The target is a type II toxin-antitoxin system HicB family antitoxin from Hyphomicrobiales.

Target sequence: MIAMPHVYALVHEERGSFGISFPDFPGCISGGHTLDEAIRRGAKALNFHVAGMVEGGERLPTLRSLDELRADAEFVESLDGGDLALVKFGIPDRCRG

Starting minibinder: SLDEVFEEFKEVAKEVKSPEFKRLAKRFIQYVEKFKKRKPSEETIEEMIEELEDIIEILKDLKKSQ

In silico complex, binder last:
Amino acid sequence: MIAMPHVYALVHEERGSFGISFPDFPGCISGGHTLDEAIRRGAKALNFHVAGMVEGGERLPTLRSLDELRADAEFVESLDGGDLALVKFGIPDRCRG
Amino acid sequence: SLDEVFEEFKEVAKEVKSPEFKRLAKRFIQYVEKFKKRKPSEETIEEMIEELEDIIEILKDLKKSQ
Repeated sequence: MIAMPHVYALVHEERGSFGISFPDFPGCISGGHTLDEAIRRGAKALNFHVAGMVEGGERLPTLRSLDELRADAEFVESLDGGDLALVKFGIPDRCRG
Repeated sequence: SLDEVFEEFKEVAKEVKSPEFKRLAKRFIQYVEKFKKRKPSEETIEEMIEELEDIIEILKDLKKSQ
């Protein structure tokens, strides 16, 4: 059975622009002019980010649970100004580099 | 080229006043710098350029509404 992990994302909206970022993948960001667009572009950006890490010989980070993220002060601070989202990430049940 | 688009991104990002979008831009800059050091394929570079252009569009629209 293929595991379909969800990755936590932070969404921030300001004057009709939406930004999306991924705490477990620092620097993986995207955005859009609607929430749906930001999430779709965010998922694309995440897949691109991971593909680049694999191409470069990097190991993928451990996907943190919400409890683990809530222990991260930077996550808590970012969440205060934004919204939490779950984004499906199409990874095989084992990671291959 | 990637270098030209990246320089444009950094210039636009300096003018964004939104704290959250500015924070996102700083993290993205660090990522792009690491990305360049890994000597990615041309196809991967082209996709990074597209990602940069998308984010530049968002930041420019945000700047206009400030």

All structures and binding effects here are computed predictions, not measurements.

Q: On the binder, what happens with alanine in place of Phe28, tyrosine in place of Phe35 and aspartate in place of Glu47? Phe28 meets the target's Ile29, Glu47 its Phe48, and Phe35 grazes Phe48.

A: The modelled interaction gets weaker, so the start remains the working design. Tyr35 reaches the target's Gly52, but binder Thr44 and Met48 leave its Phe48, suggesting poorer coverage of that ring.

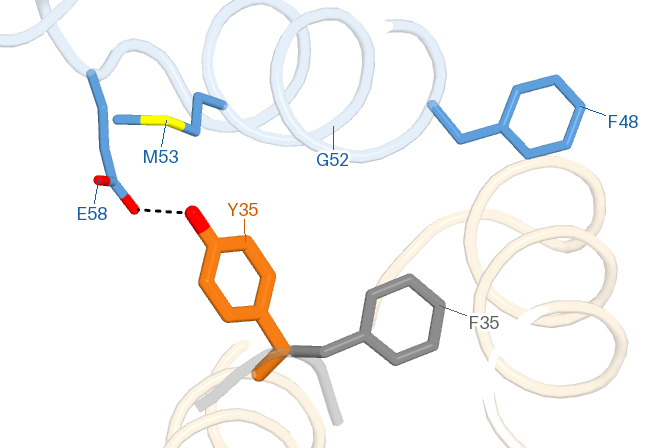
Tyrosine in place of Phe35 near target Phe48 and Gly52, with old side chains gray, new ones orange and target residues blue. Here and below, any dashes link polar atoms that lie close in one sampled model; the text counts only contacts that most of the models share.

Q: What about tyrosine in place of Phe28, tryptophan in place of Tyr31 and leucine in place of Gln66? Phe28 touches the target's Ile29, Tyr31 its Gly27 and His49, and Gln66 nothing consistently.

A: The modelled interaction weakens. Tyr28 keeps its contact, while Trp31 trades the target's Gly27 for Phe48 and hydrogen-bonds to His49. The larger ring may fit poorly.

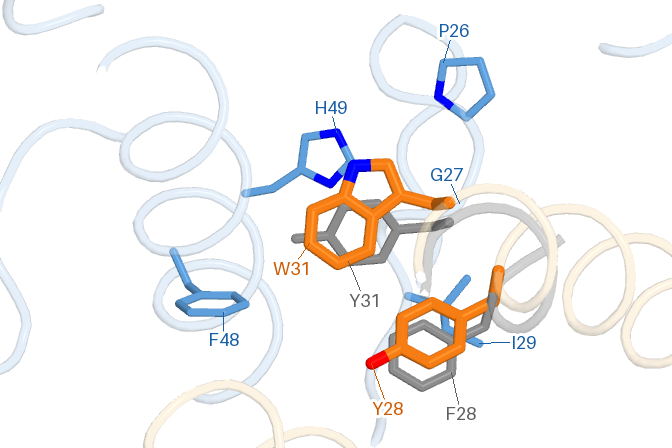
Tryptophan in place of Tyr31 and tyrosine in place of Phe28, near target Gly27, Ile29 and His49.

Q: How does a design fare with serine in place of Glu20, leucine in place of Phe21 and phenylalanine in place of Glu51? These contact, respectively, the target's His12, its strands around Phe18, and its Ala45 and Phe48.

A: The modelled interaction is much weaker, with no reliable placement. Disturbing both binder helices at once may be too much.

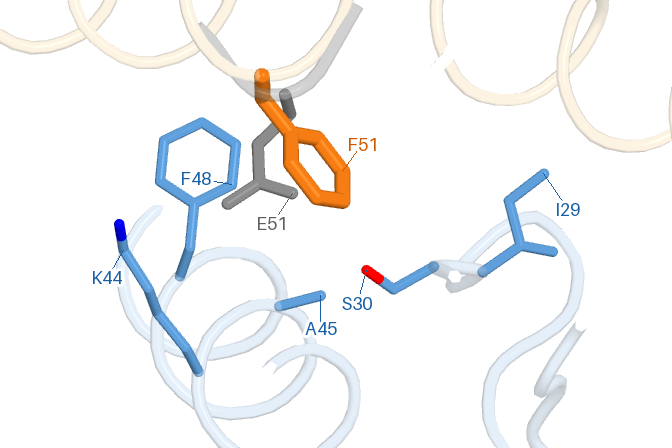
Phenylalanine in place of Glu51, overlaid on the earlier pose near target Ala45 and Phe48.

Q: What follows from glutamine in place of Asp54, which lies against the target's Arg41, and asparagine in place of Ser65, which makes a backbone hydrogen bond with its Arg15?

A: The modelled interaction gets stronger, making this the working design. Both contacts persist, Asn65 also rests against the target's Arg15, and binder Asp61 against its His33. Slightly longer side chains may fit more closely.

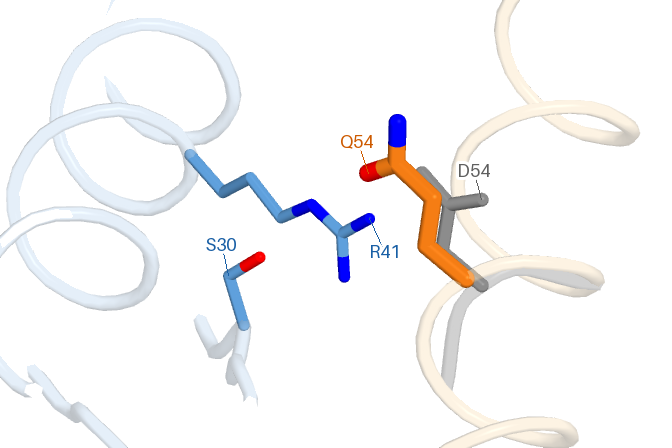
Glutamine in place of Asp54, beside target Ser30 and Arg41.

Q: What about alanine in place of Ser18, alanine in place of Arg27 and aspartate in place of Glu51? They respectively hydrogen-bond to the target's Glu14, pair with its Glu74 and touch its Ala45.

A: The modelled interaction weakens sharply, and the binder's position is uncertain. All three side chains shorten, but none can be singled out.

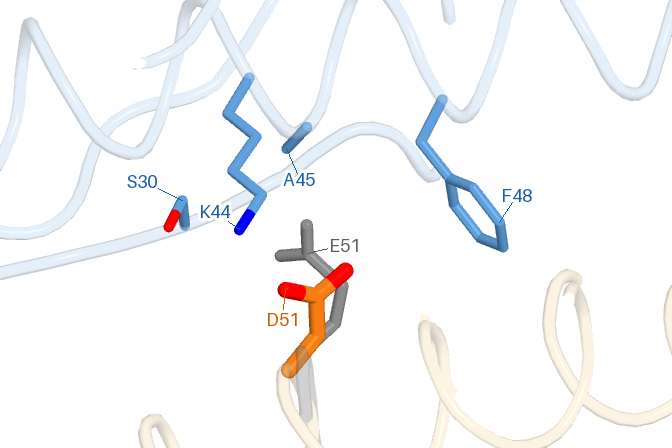
Aspartate in place of Glu51, overlaid on the earlier pose near target Lys44 and Ala45.

Q: What comes of asparagine in place of Tyr31, glutamine in place of Met48 and phenylalanine in place of Ile55? They touch the target's Gly27 and His49, its Phe48, and its Ile29, respectively.

A: A stronger modelled interaction makes this the working design. Asn31 hydrogen-bonds to the backbone of the target's Gly27, Gln48 keeps its contact, and Phe55 spreads over target Ile29, Ser30 and Gly31. Glycine leaves the strand exposed, which plausibly suits a flat ring.

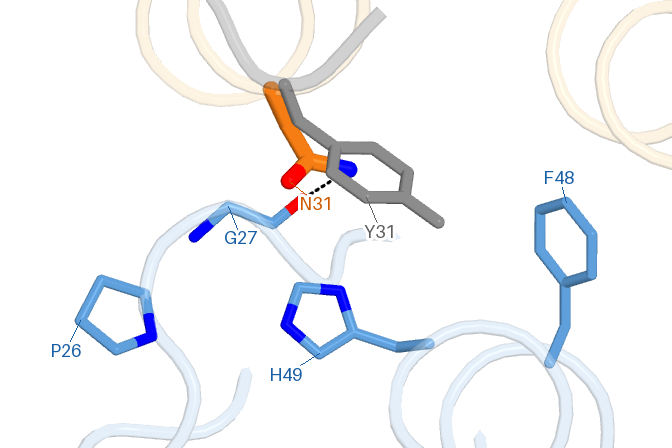
Asparagine in place of Tyr31, near target Gly27 and His49.

Q: And glycine in place of Ala25, histidine in place of Pro40 and valine in place of Leu62? Only Leu62 has steady contacts, with the target's Glu14 and Ser17.

A: The modelled interaction strengthens, and all three mutations join the working design. Val62 only brushes those residues, and the other two make no lasting contact. Binder Ser18 settles against the target's Glu14 and Arg38 engages its Gly52 and Gly56, so the benefit may be indirect.

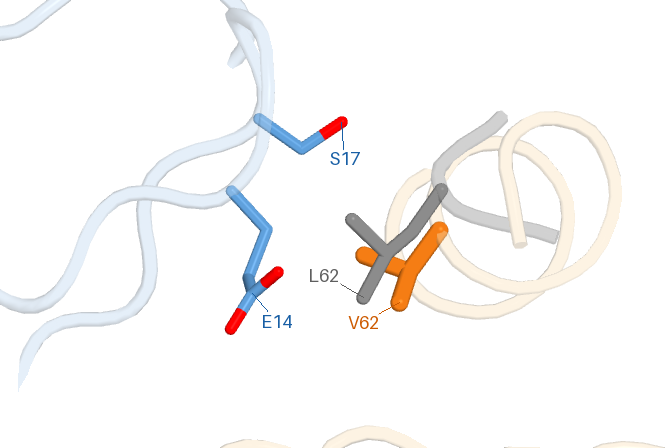
Valine in place of Leu62, near target Glu14 and Ser17.

Q: What happens with methionine in place of Glu47, aspartate in place of Glu50 and tryptophan in place of Ile58? Both glutamates pair with the target's Lys44, Glu47 also meets its Phe48, and Ile58 covers its Gly31 through His33.

A: The modelled interaction gets far weaker. Asp50 keeps its salt bridge, but Met47 cannot. Trp58 hydrogen-bonds to the target backbone at Phe18 and Gly32, while binder Phe21 loses target Phe18 and Gly19, perhaps crowded out.

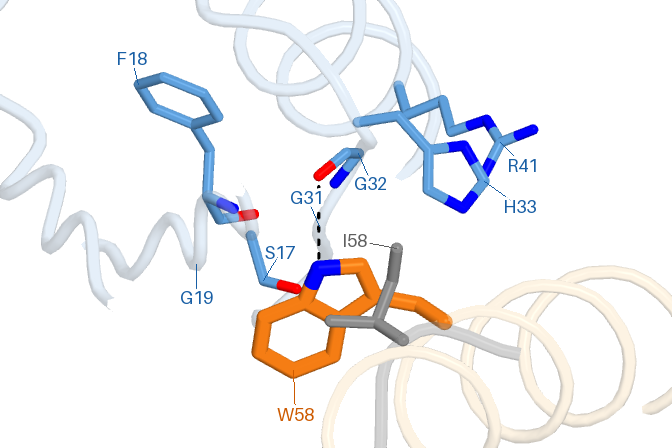
Tryptophan in place of Ile58, near target Phe18, Gly19 and Gly32.

Q: What about tryptophan in place of Phe21, which covers the target's His12, Glu14, Phe18 and Gly19, and glutamate in place of Asn31, which touches its Gly27?

A: The result is a much weaker modelled interaction. Glu31 hydrogen-bonds to the target's His49, but Trp21 leaves its His12 and binder Leu24 leaves its Gly19. The bigger ring may disturb the fit.

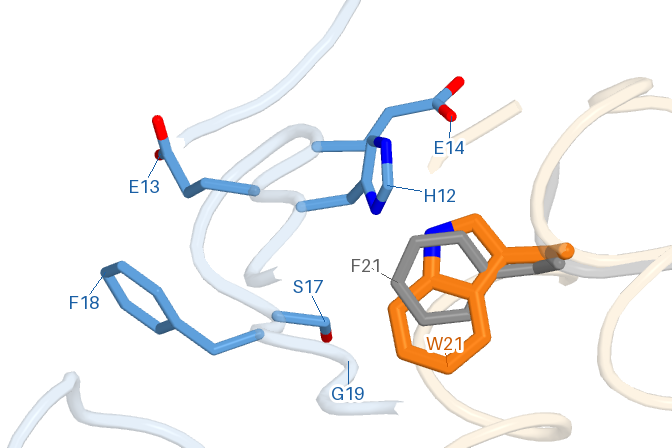
Tryptophan in place of Phe21, near target His12, Glu14 and Phe18.

Q: How do phenylalanine in place of Leu24 and glutamine in place of Glu50 fare? Leu24 sits on the target's Gly19 and Ile29, and Glu50 pairs with its Lys44.

A: The modelled interaction drops steeply, leaving no dependable pose. Added bulk, lost charge or both could be responsible.

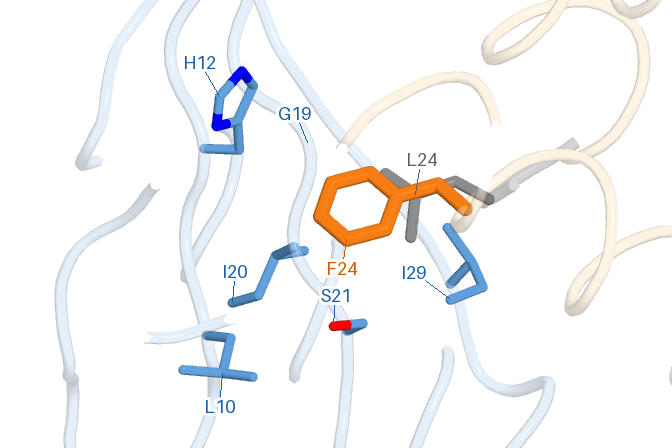
Phenylalanine in place of Leu24, near target Gly19 and Ile29.

Q: What follows from phenylalanine in place of Arg27 and arginine in place of Glu57? Arg27 touches the target's Ile29 and pairs with Glu74, while Glu57 touches its His33 and pairs with Arg41.

A: The modelled interaction gets weaker. Phe27 only skims the target, and Arg57 loses steady contact, possibly repelled by the target's Arg41.

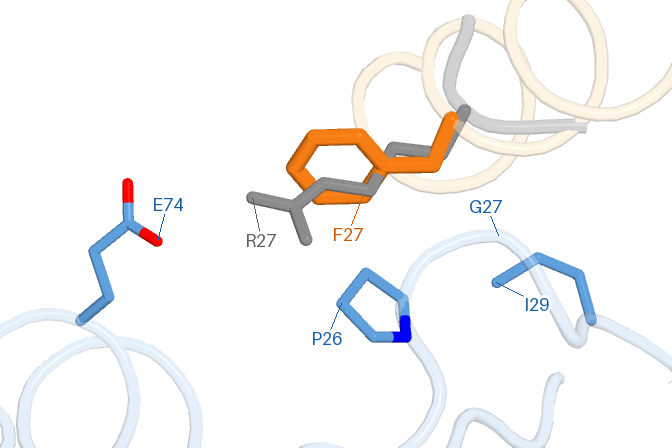
Phenylalanine in place of Arg27, near target Ile29 and Glu74.

Q: What about tyrosine in place of Ser18, tryptophan in place of Phe35 and tyrosine in place of Glu47? Ser18 hydrogen-bonds to the target's Glu14, Phe35 grazes its Phe48, and Glu47 meets its Phe48 and Lys44.

A: The modelled interaction is far weaker. Trp35 finds no steady partner, and the hydrogen bond disappears, as do the salt bridges from binder positions 47 and 50 to the target's Lys44. Rings seem poor substitutes for these polar links.

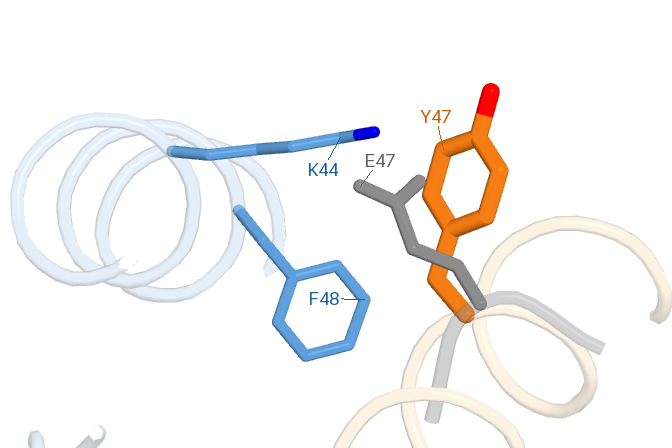
Tyrosine in place of Glu47, beside target Lys44 and Phe48.

Q: What comes of alanine in place of Arg27, valine in place of Asn31 and leucine in place of Gln48? They contact the target's Ile29 and Glu74, its Gly27, and its Phe48, respectively.

A: The modelled interaction weakens greatly, and no trustworthy pose emerges. Three polar side chains become nonpolar, but their effects cannot be separated.

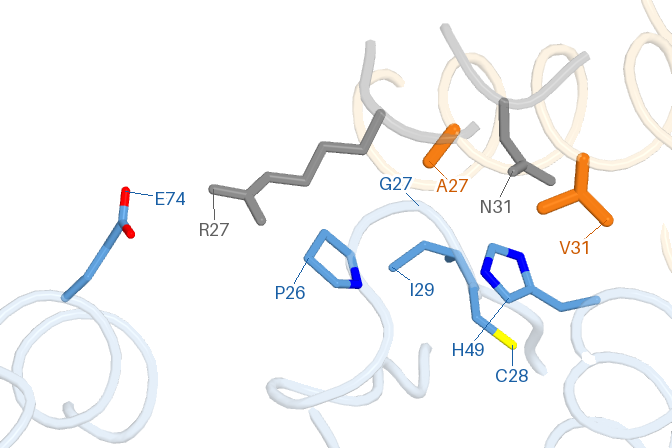
Valine in place of Asn31 and alanine in place of Arg27, near target Gly27, Ile29 and Glu74.

Q: And tryptophan in place of Phe21, isoleucine in place of Phe28 and alanine in place of Glu47? These meet the target's strands around Phe18, its Ile29, and its Lys44 and Phe48, respectively.

A: A far weaker modelled interaction comes with an uncertain placement. Tryptophan may again be too large, and alanine cannot form a salt bridge.

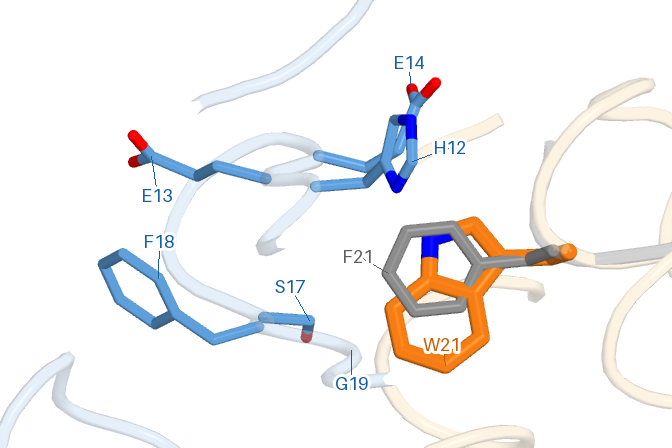
Tryptophan in place of Phe21, overlaid on the earlier pose near target Glu14 and Phe18.

Q: What happens with methionine in place of Phe28, alanine in place of Lys34 and arginine in place of Glu50? Phe28 touches the target's Ile29, and the others pair with its Glu58 and Lys44, respectively.

A: The modelled interaction weakens. Met28 keeps its contact, but both salt bridges vanish, a likely cost.

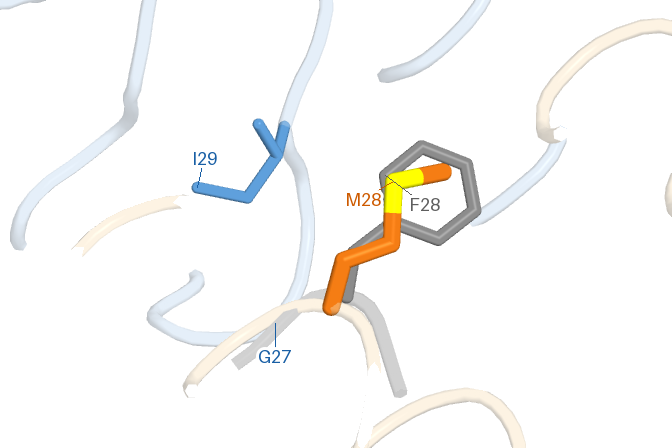
Methionine in place of Phe28, near target Gly27 and Ile29.

Q: What about asparagine in place of Ser18, glutamate in place of Arg27 and serine in place of Asp61? Ser18 and Asp61 hydrogen-bond to the target's Glu14 and His33, respectively, and Arg27 meets its Ile29 and Glu74.

A: The modelled interaction gets stronger, giving a new working design. Asn18 keeps the hydrogen bond, Glu27 retains only the target's Ile29, and Ser61 makes just glancing contact. Binder Phe21, Val62 and Asn65 gain contacts along the target's Glu13 to Arg15, which may outweigh the losses.

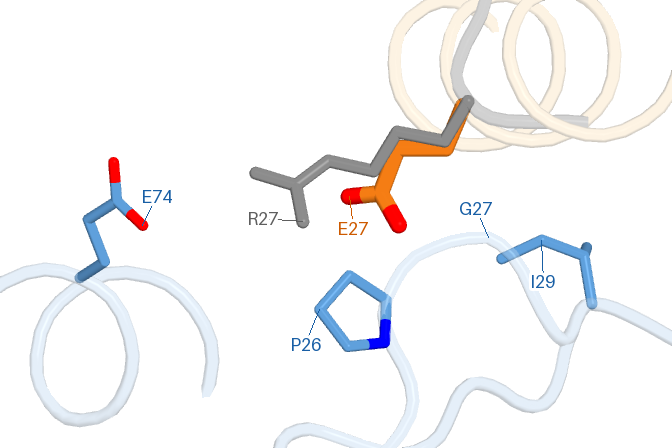
Glutamate in place of Arg27, near target Ile29 and Glu74.

Q: How does a design fare with arginine in place of Leu24, leucine in place of Gln48 and glutamine in place of Glu50? They contact the target's Gly19 and Ile29, its Phe48, and its Lys44, respectively.

A: The modelled interaction gets much weaker. Leu48 keeps its contact, but Gln50 loses the salt bridge and Arg24 shifts from the target's Gly19 to Ser21. A charge probably suits this nonpolar patch poorly.

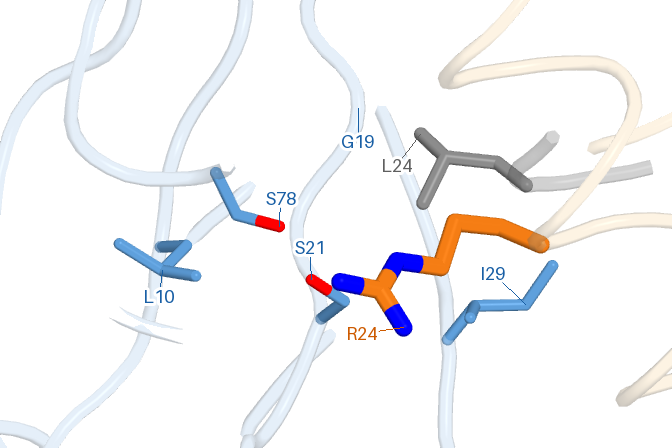
Arginine in place of Leu24, near target Gly19, Ser21 and Ile29.

Q: What follows from arginine in place of Phe28, which touches the target's Ile29, and glutamate in place of Gln54, which touches its Arg41?

A: The modelled interaction is weaker, although Glu54 forms salt bridges with the target's Arg41 and Lys44. Arg28 stays against its Ile29, where burying a charge may cost more than those bridges return.

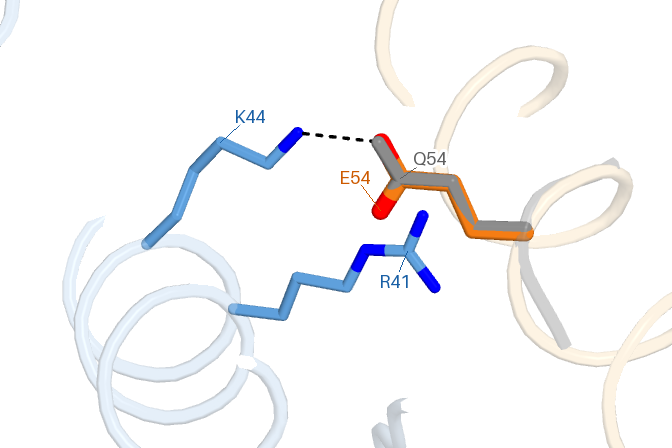
Glutamate in place of Gln54, beside target Arg41 and Lys44.

The best design overall is the working design that gained Asn18, Glu27 and Ser61. Its modelled interaction is far stronger than the start's, and its interface is predicted with confidence.

Final sequence: SLDEVFEEFKEVAKEVKNPEFKRLGKEFIQNVEKFKKRKHSEETIEEQIEELEQFIEILKSVKKNQ

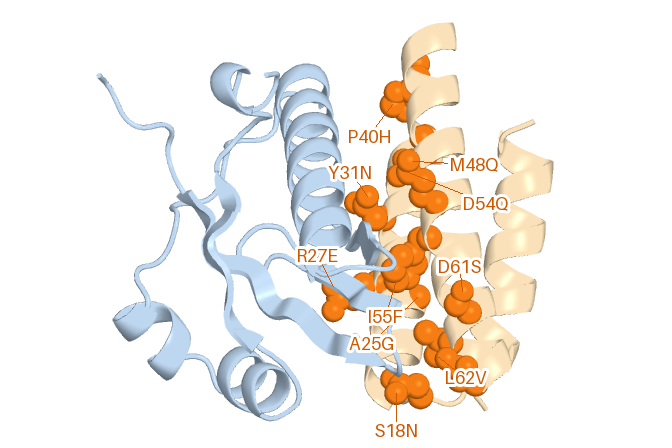
The final complex, with the target pale blue, the binder pale orange and side chains that differ from the start as orange spheres.

The predictions favor a nonpolar core of binder Phe21, Leu24, Phe28, Phe55 and Ile58 over the target's strands, especially its Gly19, Ile29 and Gly31. Beside it, they favor binder Glu47, Glu50 and Glu51 facing the target's Lys44, and Lys34 facing its Glu58. Neutral polar side chains suit binder positions 18, 31, 48, 54 and 65, which meet the target's Glu14, Gly27, Phe48, Arg41 and Arg15, respectively.

The predictions argue against larger rings at binder positions 21, 24 and 58, positive charge in the core, and replacing Phe28 or the glutamates facing the target's Lys44. Because mutations always come in groups, these preferences are inferences, and extra contacts alone do not ensure stronger predicted binding.